# Side-chain swaps in a minibinder against a putative cyanobacterial restriction endonuclease domain

Target sequence: MSLAESIFQNTPSSSISLDPHALKHWTREDYHRMSEFGILDPEERTELIAGQITLMAAKGTSHVTALHLLANTLREQLGNEMLVRTQDPIQLDDFSEPEPDLAIVEGSVLDYVEHHPRPDQVYLLVEVADTTLKTDCEIKDKLYALANIPDYWVLDVKNRQLHIFRHPTATGYTSHFILSEPNQTSLLGFPNVTITLSAILPPS

Starting binder sequence: SADDEEKRELLIRIILLLEQQLRELQEELAEADEAGDEEEARFARYQIRKVKRALRRAVRLERETEAEIARKRRAAQ

Folding the sequences together gives this model.
């Protein structure tokens, strides 16, 4: 017997609704209310994805290393022209507040005192995949494409490949290519900013 | 109060969602064990522990919130 079934049976005068719509999708507003009420454990990192609260996986040393290498490289090349955020929320839509491993957004730190970046402020999102490659390439790609994120990367540290998704449409990205060592690529919005794949991966 | 009732409603919803997530993870663990995929099994076991902790927290908070509602209702009589 589930907890829900137990509550229903043991509180017959309860006005609790088991409306399937109420159980299906959390709004971003609901998600923040849960945080305000202390419902979400502050020791557990979560994100809101298409109305679902997802507990984030622990990060291995390869993931952490790759993220630091990428972030340092991008900050050095972009300087003060763009803001590089790591593992911070994006206000993607009313049902999604992901925490991508890296985001390049317009402006500076003080522009985001009142709200998280919105899709039209994002130039690049990056997920560093260890055990999440399928989700990053099959679920998040559709989510980010629907939000019109112009440039989306999935760095596969296990296979030493970079997946690059571009040209978003309502049904997904129409461009998806895979980069392997020793190749390099440029940012879509900054063609003079070039990333060599071997430089953002842990030593092989 | 209205905030207490909203909090209790959200707690009931998250409990149901966590119970669903737990069932899905337990299925994923069974599939990984059957396939001999130890890395996937270890990941599923880790996630199961996190969801169980979250579920215990949510259940505790729901009980505390219900008790507070009852306490405030008695005080208003």
């Amino acid at each position: 017997m589930s907890l829900a079934e137990s509550i229903f049976q043991n509180t017959p005068s309860s006005s609790i609704s088991l409306d399937p719509h109420a159980l299906k999708h959390w709004t971003r507003e609901d998600y923040h209310r849960m945080s305000e009420f202390g419902i979400l454990d502050p020791e557990e990192r979560t994100e809101l994805i298409a109305g679902q609260i997802t507990l984030m996986a622990a990060k291995g040393t390869s993931h952490v290393t790759a993220l630091h290498l990428l972030a340092n490289t991008l900050r050095e090349q972009l300087g003060n022209e763009m803001l590089v955020r790591t593992q911070d929320p994006i206000q993607l839509d009313d049902f999604s507040e992901p925490e991508p491993d890296l985001a390049i957004v317009e402006g500076s730190v003080l522009d985001y005192v009142e709200h998280h970046p919105r899709p039209d402020q994002v130039y690049l999102l990056v997920e560093v995949a260890d055990t999440t490659l399928k989700t990053d390439c099959e679920i998040k790609d559709k989510l980010y494409a629907l939000a019109n994120i112009p440039d989306y990367w999935v760095l596969d540290v296990k296979n030493r490949q970079l997946h690059i998704f571009r040209h978003p449409t309502a049904t997904g990205y129409t461009s998806h290519f895979i980069l392997s060592e020793p190749n390099q690529t440029s940012l879509l919005g900054f063609p003079n900013v070039t990333i060599t794949l071997s430089a953002i991966l842990p030593p092989s | 109060s209205a905030d207490d009732e909203e909090k209790r409603e959200l707690l009931i919803r998250i409990i149901l969602l966590l119970e669903q997530q737990l069932r899905e993870l337990q299925e994923e663990l069974a599939e990984a064990d059957e396939a001999g995929d130890e890395e996937e099994a270890r990941f599923a076991r880790y996630q199961i522990r996190k969801v169980k902790r979250a579920l215990r927290r949510a259940v505790r908070l729901e009980r505390e919130t219900e008790a507070e509602i009852a306490r405030k209702r008695r005080a208003a009589q």

The target was a putative restriction endonuclease domain-containing protein from Cyanobacteriota. Its site combined nonpolar residues near the N terminus (Leu3, Ala4, Ile7), a hydrophobic patch (Trp26, Met34, Phe37, Ile39) and a strand bearing Ile53 and Leu55, with charges at Asp30, Arg33 and Glu44. The 77-residue minibinder met this surface with two helices.

All structures and outcomes here came from prediction, and none was measured. Each round compared one binder variant with the current lead, initially the starting design.

## Round 1: Arg23Phe

Arg23Phe was predicted to be tolerated, with no clear change in rank, and was not kept. On binder helix 1, the arginine had only grazed target Ser2, and the phenylalanine found no lasting partner. A new contact between binder Gln20 and target Leu23 brought no evident benefit.

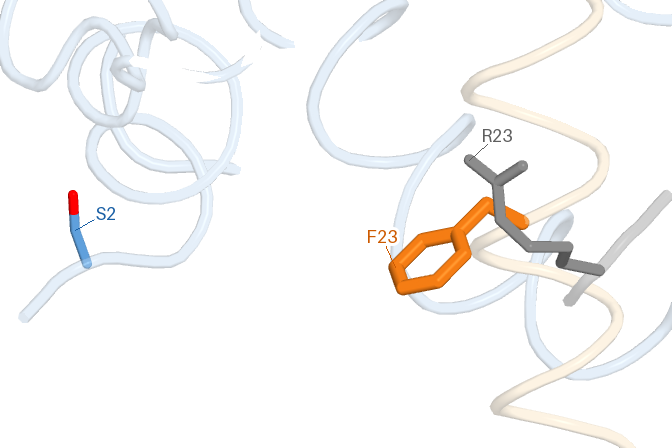
Arg23Phe near target Ser2, with the old side chain in gray, the new one in orange and the target in blue. These views use one predicted model apiece and draw its polar contacts as dashes; some don't hold up in repeat predictions, and the text doesn't count them.

## Round 2: Tyr46Leu

The prediction for Tyr46Leu was neutral, so the starting design stayed in place. Neither side chain at this helix 2 position touched the target consistently. Binder Leu16 and Glu19 lost their packing against target Leu23 and Leu3, respectively, at no apparent cost.

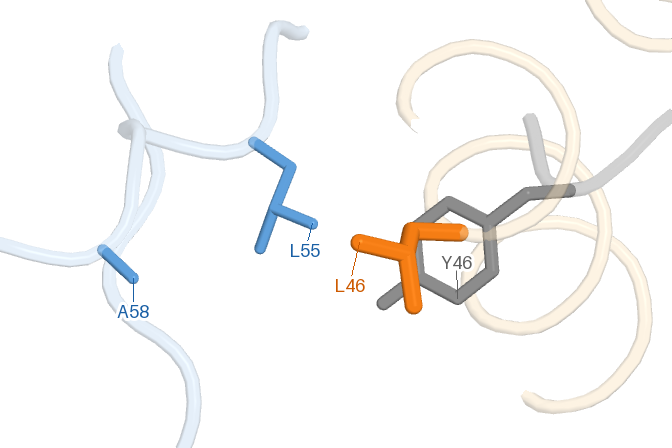
Tyr46Leu with target Leu55 and Ala58.

## Round 3: Lys7Trp

Lys7Trp was predicted to be damaging and was dropped. The lysine on helix 1 had rested against target Phe37, whereas the tryptophan variant could not be placed reliably on the target. A rigid indole may not fit where a flexible chain lay, though there was no dependable structure to confirm this.

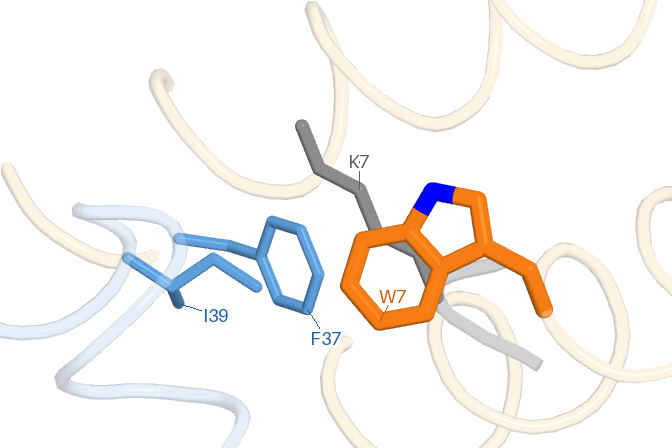
Lys7Trp with target Phe37 and Ile39.

## Round 4: Gln47Met

Predicted to be advantageous, Gln47Met entered the current lead. The glutamine on helix 2 had hydrogen-bonded to the backbone of target Leu55, and the methionine packed against that residue instead. Nonpolar contact may suit this part of the strand better than a hydrogen bond that competes with water. Elsewhere, binder Asp3 gained contact with target Phe37, and binder Ile14 parted from target Met34.

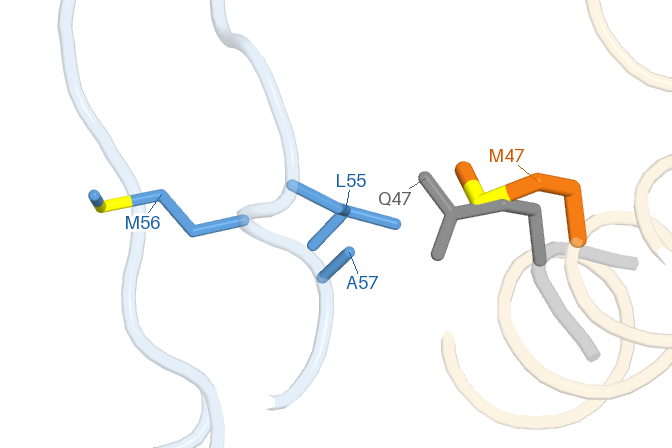
Gln47Met with target Leu55, Met56 and Ala57.

## Round 5: Leu16Thr

Leu16Thr came out as damaging in the prediction and was set aside. The leucine on helix 1 had touched target Ala4, but the shorter, more polar threonine held no stable contact. The binder shifted, and its Asp3 lost both target Arg33 and Phe37, suggesting that the leucine helped to seat the whole helix.

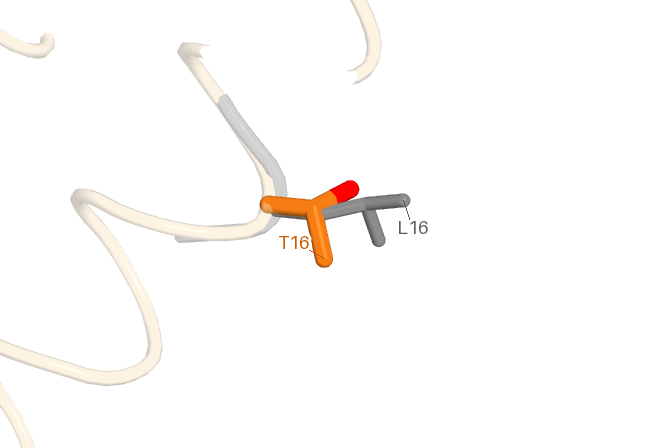
Leu16Thr, with the old binder superimposed on the new pose.

## Round 6: Glu62Phe

Glu62Phe was predicted to be advantageous and was carried forward with Met47. The glutamate on helix 2 had lain against target Ile7, while the phenylalanine reached both Ile7 and Phe8. An aromatic ring probably matched this nonpolar pair better than a carboxylate did. Helix 1 gained contacts too: binder Arg8 hydrogen-bonded to target Ser15, and binder Ile12 and Ile15 met target Ile16 and Phe8, respectively.

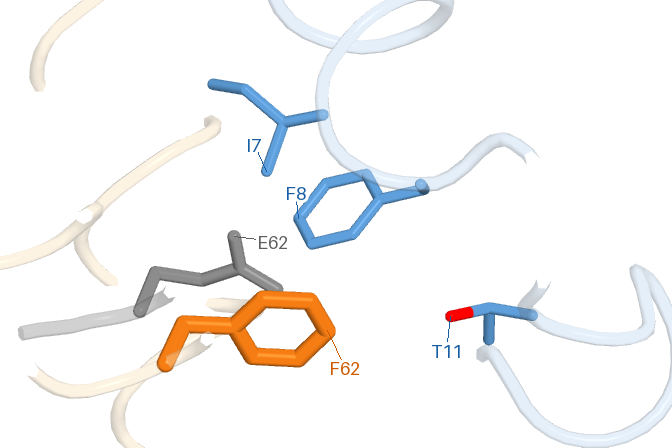
Glu62Phe with target Ile7, Phe8 and Thr11.

## Round 7: Phe43Tyr

The modelled effect of Phe43Tyr was damaging, and the phenylalanine stayed. Neither ring on helix 2 engaged the target steadily, so the contacts did not explain the cost of the added hydroxyl.

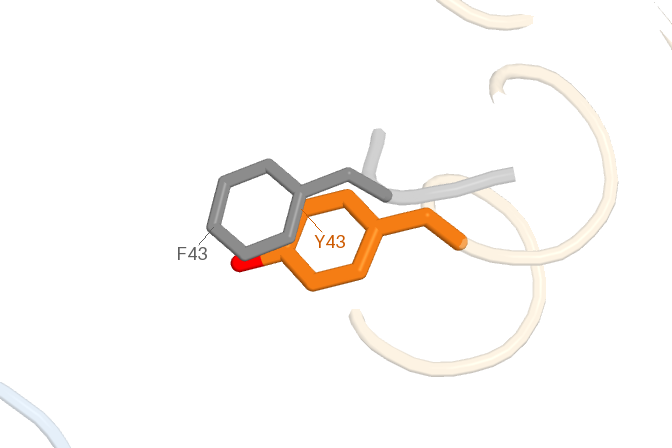
Phe43Tyr on the binder.

## Round 8: Gln77Arg

Gln77Arg was predicted to be tolerated but offered no gain, leaving the current lead unchanged. The binder's last residue sat in a loop and had no persistent target contact with either side chain.

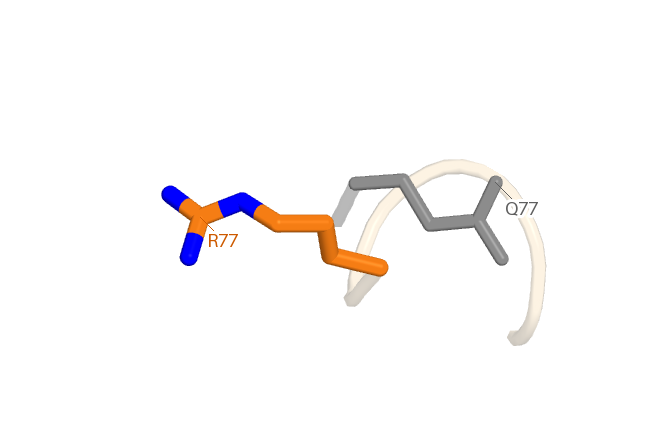
Gln77Arg on the binder.

## Round 9: Asp3Trp

Asp3Trp was predicted to be severely damaging and was rejected. Near the start of helix 1, the aspartate had formed a salt bridge with target Arg33 and touched target Phe37. Tryptophan kept only the Phe37 contact, and binder Leu10 also lost target Asp30. The missing charge pair was a likely cause.

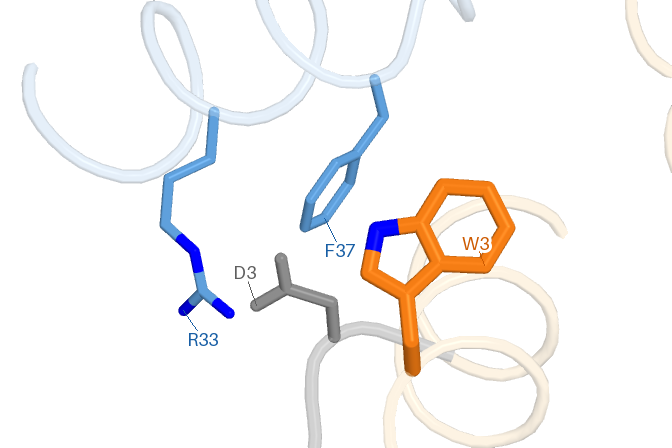
Asp3Trp with target Arg33 and Phe37.

## Round 10: Leu16Lys

A strongly damaging prediction ruled out Leu16Lys. In the current lead, the leucine lay against target Phe8 and Leu23, whereas the lysine touched only target Ala4. The binder moved, and its Asp3 and Glu6 lost contacts with target Arg33. A charge was probably hard to accommodate among the leucine's nonpolar neighbours.

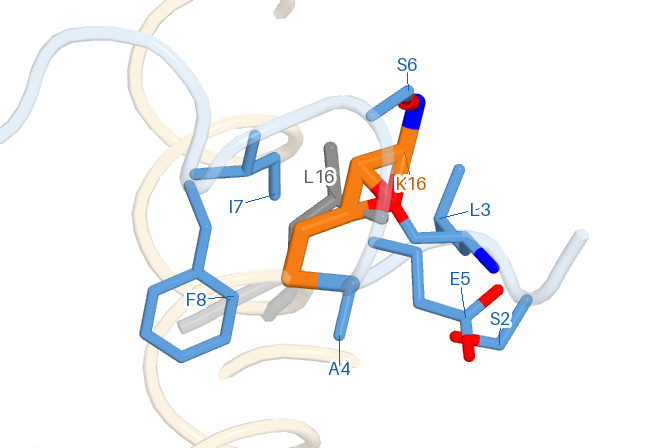
Leu16Lys with target Ser2 through Phe8, the old binder overlaid on the new pose.

## Round 11: Arg13Phe

Arg13Phe was computed to be damaging and was not adopted. The arginine on helix 1 had hydrogen-bonded to the backbone of target Ala22, lain against Trp26 and formed a salt bridge with Asp30. In a shifted pose, the phenylalanine touched target Ile16, Lys24 and Trp26. That packing apparently could not replace the polar bonds.

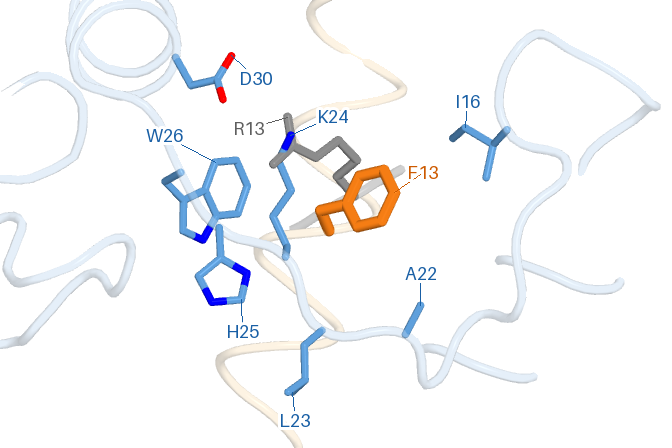
Arg13Phe with target residues including Ile16, Ala22, Lys24, Trp26 and Asp30.

## Round 12: Leu16Gln

For Leu16Gln, the predicted effect was severely damaging, and the leucine was retained. Glutamine still reached target Phe8 and Leu23 and added Ala4 and Leu18, but binder Ile15 and Phe62 both lost target Phe8. Surrounding a polar amide with nonpolar groups probably cost more than the extra contacts returned.

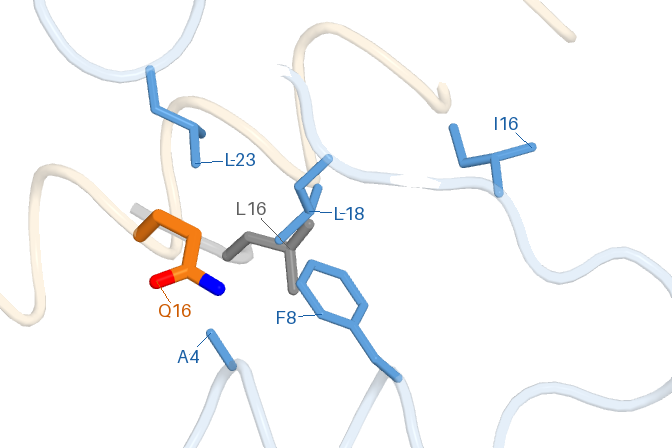
Leu16Gln with target Ala4, Phe8, Ile16, Leu18 and Leu23.

## Round 13: Arg13Tyr

Arg13Tyr was predicted to be damaging and was discarded. The binder shifted as the tyrosine hydrogen-bonded to the backbone of target Ser17 and packed against Leu18, Lys24 and Trp26. Like phenylalanine, it gave up the links to target Ala22 and Asp30, which suggested a need for arginine's charge and reach.

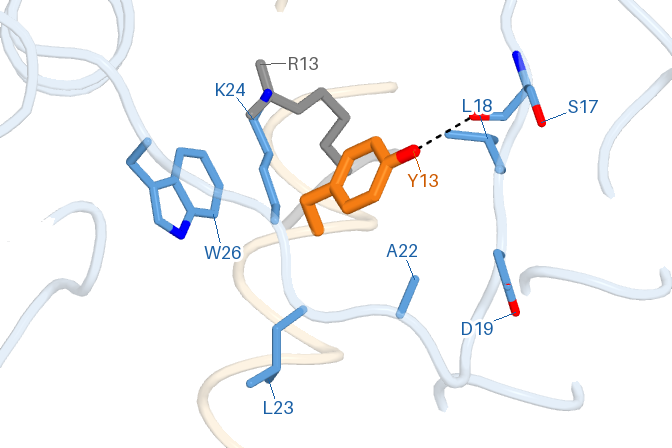
Arg13Tyr with target residues including Ser17, Leu18, Ala22, Lys24 and Trp26.

## Round 14: Glu66Leu

Modelling rated Glu66Leu as damaging, so the current lead stood. The glutamate on helix 2 had only brushed target Thr11, and the leucine had no regular partner. Some packing was gained elsewhere, leaving the decline unexplained by the contacts.

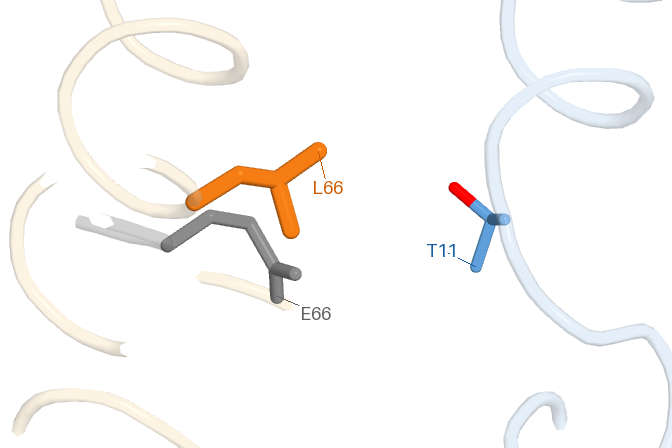
Glu66Leu with target Thr11.

## Round 15: Leu16Trp

Leu16Trp, predicted to be damaging, went no further. The tryptophan kept target Leu23 but exchanged Phe8 for Ala4. Among other changes, binder Arg8 lost its hydrogen bond to target Ser15, and binder Ile14 lost target Ile39. Hydrophobicity alone seemed insufficient here, with size and shape also mattering.

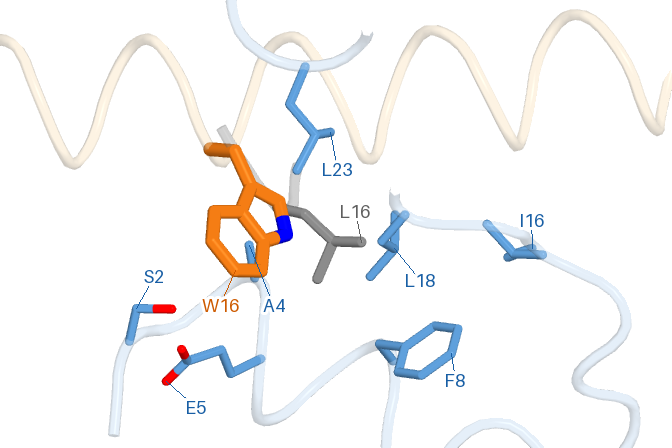
Leu16Trp with target residues including Ala4, Phe8 and Leu23.

## Round 16: Glu6Trp

Glu6Trp was predicted to be highly damaging and was left out. The glutamate on helix 1 had packed against target Arg33 and Phe37 and formed a salt bridge with that arginine. With tryptophan, no trustworthy arrangement of the complex emerged. Lost charge, added bulk or both could have been responsible.

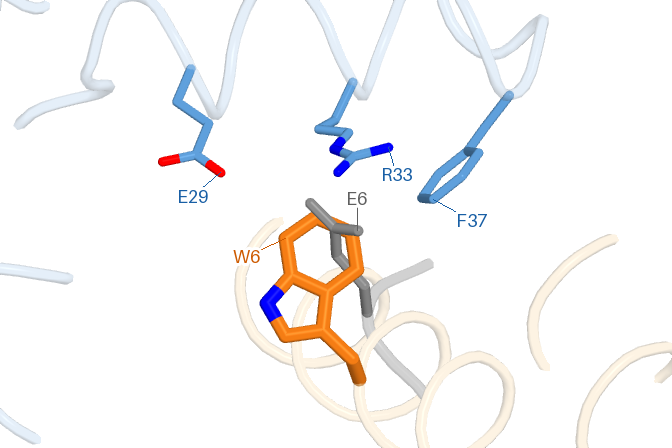
Glu6Trp with target Glu29, Arg33 and Phe37.

## Round 17: Ile14Trp

The prediction for Ile14Trp was advantageous, and the swap joined the current lead. The isoleucine on helix 1 had touched target Trp26 and Ile39. Tryptophan kept both and extended to target Met34, Leu40 and Ile53, apparently filling a hydrophobic space that isoleucine left partly empty. Binder Glu19 and Gln21 gained hydrogen bonds to target Ser2 and the Ile53 backbone, respectively, while binder Glu6 and Lys50 lost some packing but kept their salt bridges.

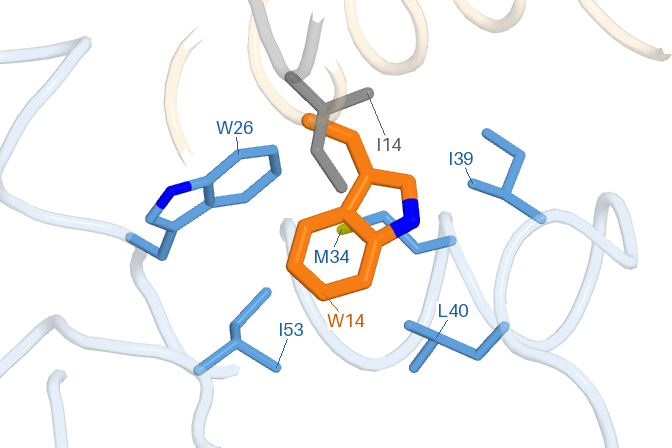
Ile14Trp with target Trp26, Met34, Ile39, Leu40 and Ile53.

## Ile14Trp + Gln47Met + Glu62Phe

The best design overall carried Ile14Trp + Gln47Met + Glu62Phe. It ranked far above the starting design, and its interface was predicted with confidence.

Final binder sequence: SADDEEKRELLIRWILLLEQQLRELQEELAEADEAGDEEEARFARYMIRKVKRALRRAVRLFRETEAEIARKRRAAQ

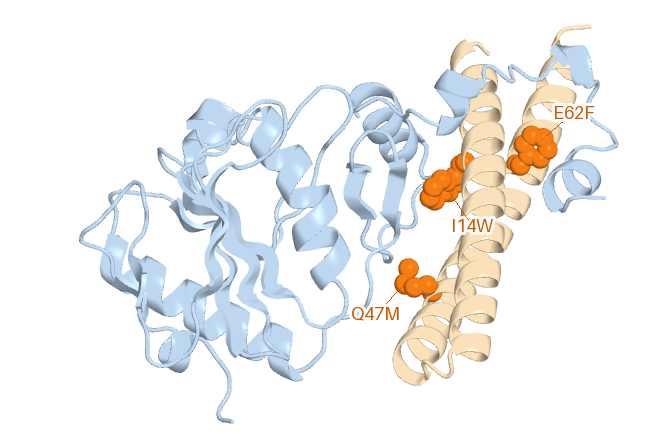
The final complex, with the target in pale blue, the binder in pale orange and the side chains that differ from the start as orange spheres.

## What the predictions favored

The predictions favored nonpolar side chains matched to the target's hydrophobic surfaces. On the binder, that meant a large aromatic at position 14 for the patch around target Trp26 and Ile39, methionine at 47 for target Leu55 and Ala57, and phenylalanine at 62 for target Phe8. Binder position 16, facing target Phe8 and Leu23, did best with leucine, ahead of polar, charged and bulkier alternatives.

Around this core, they favored complementary charges: binder Asp3 and Glu6 for target Arg33, and binder Arg13 for target Asp30. Binder Lys50 and Arg53 also paired with target Glu44, although neither was varied.

They argued against replacing the charged binder residues at 3, 6, 7 and 13 with aromatics, even beside the target's own rings. Swaps at binder positions that lacked firm target contact when tested brought no gain, and those at 43 and 66 were predicted to be damaging. Added bulk was favored only where it met nonpolar surface, appeared to have room and spared the salt bridges.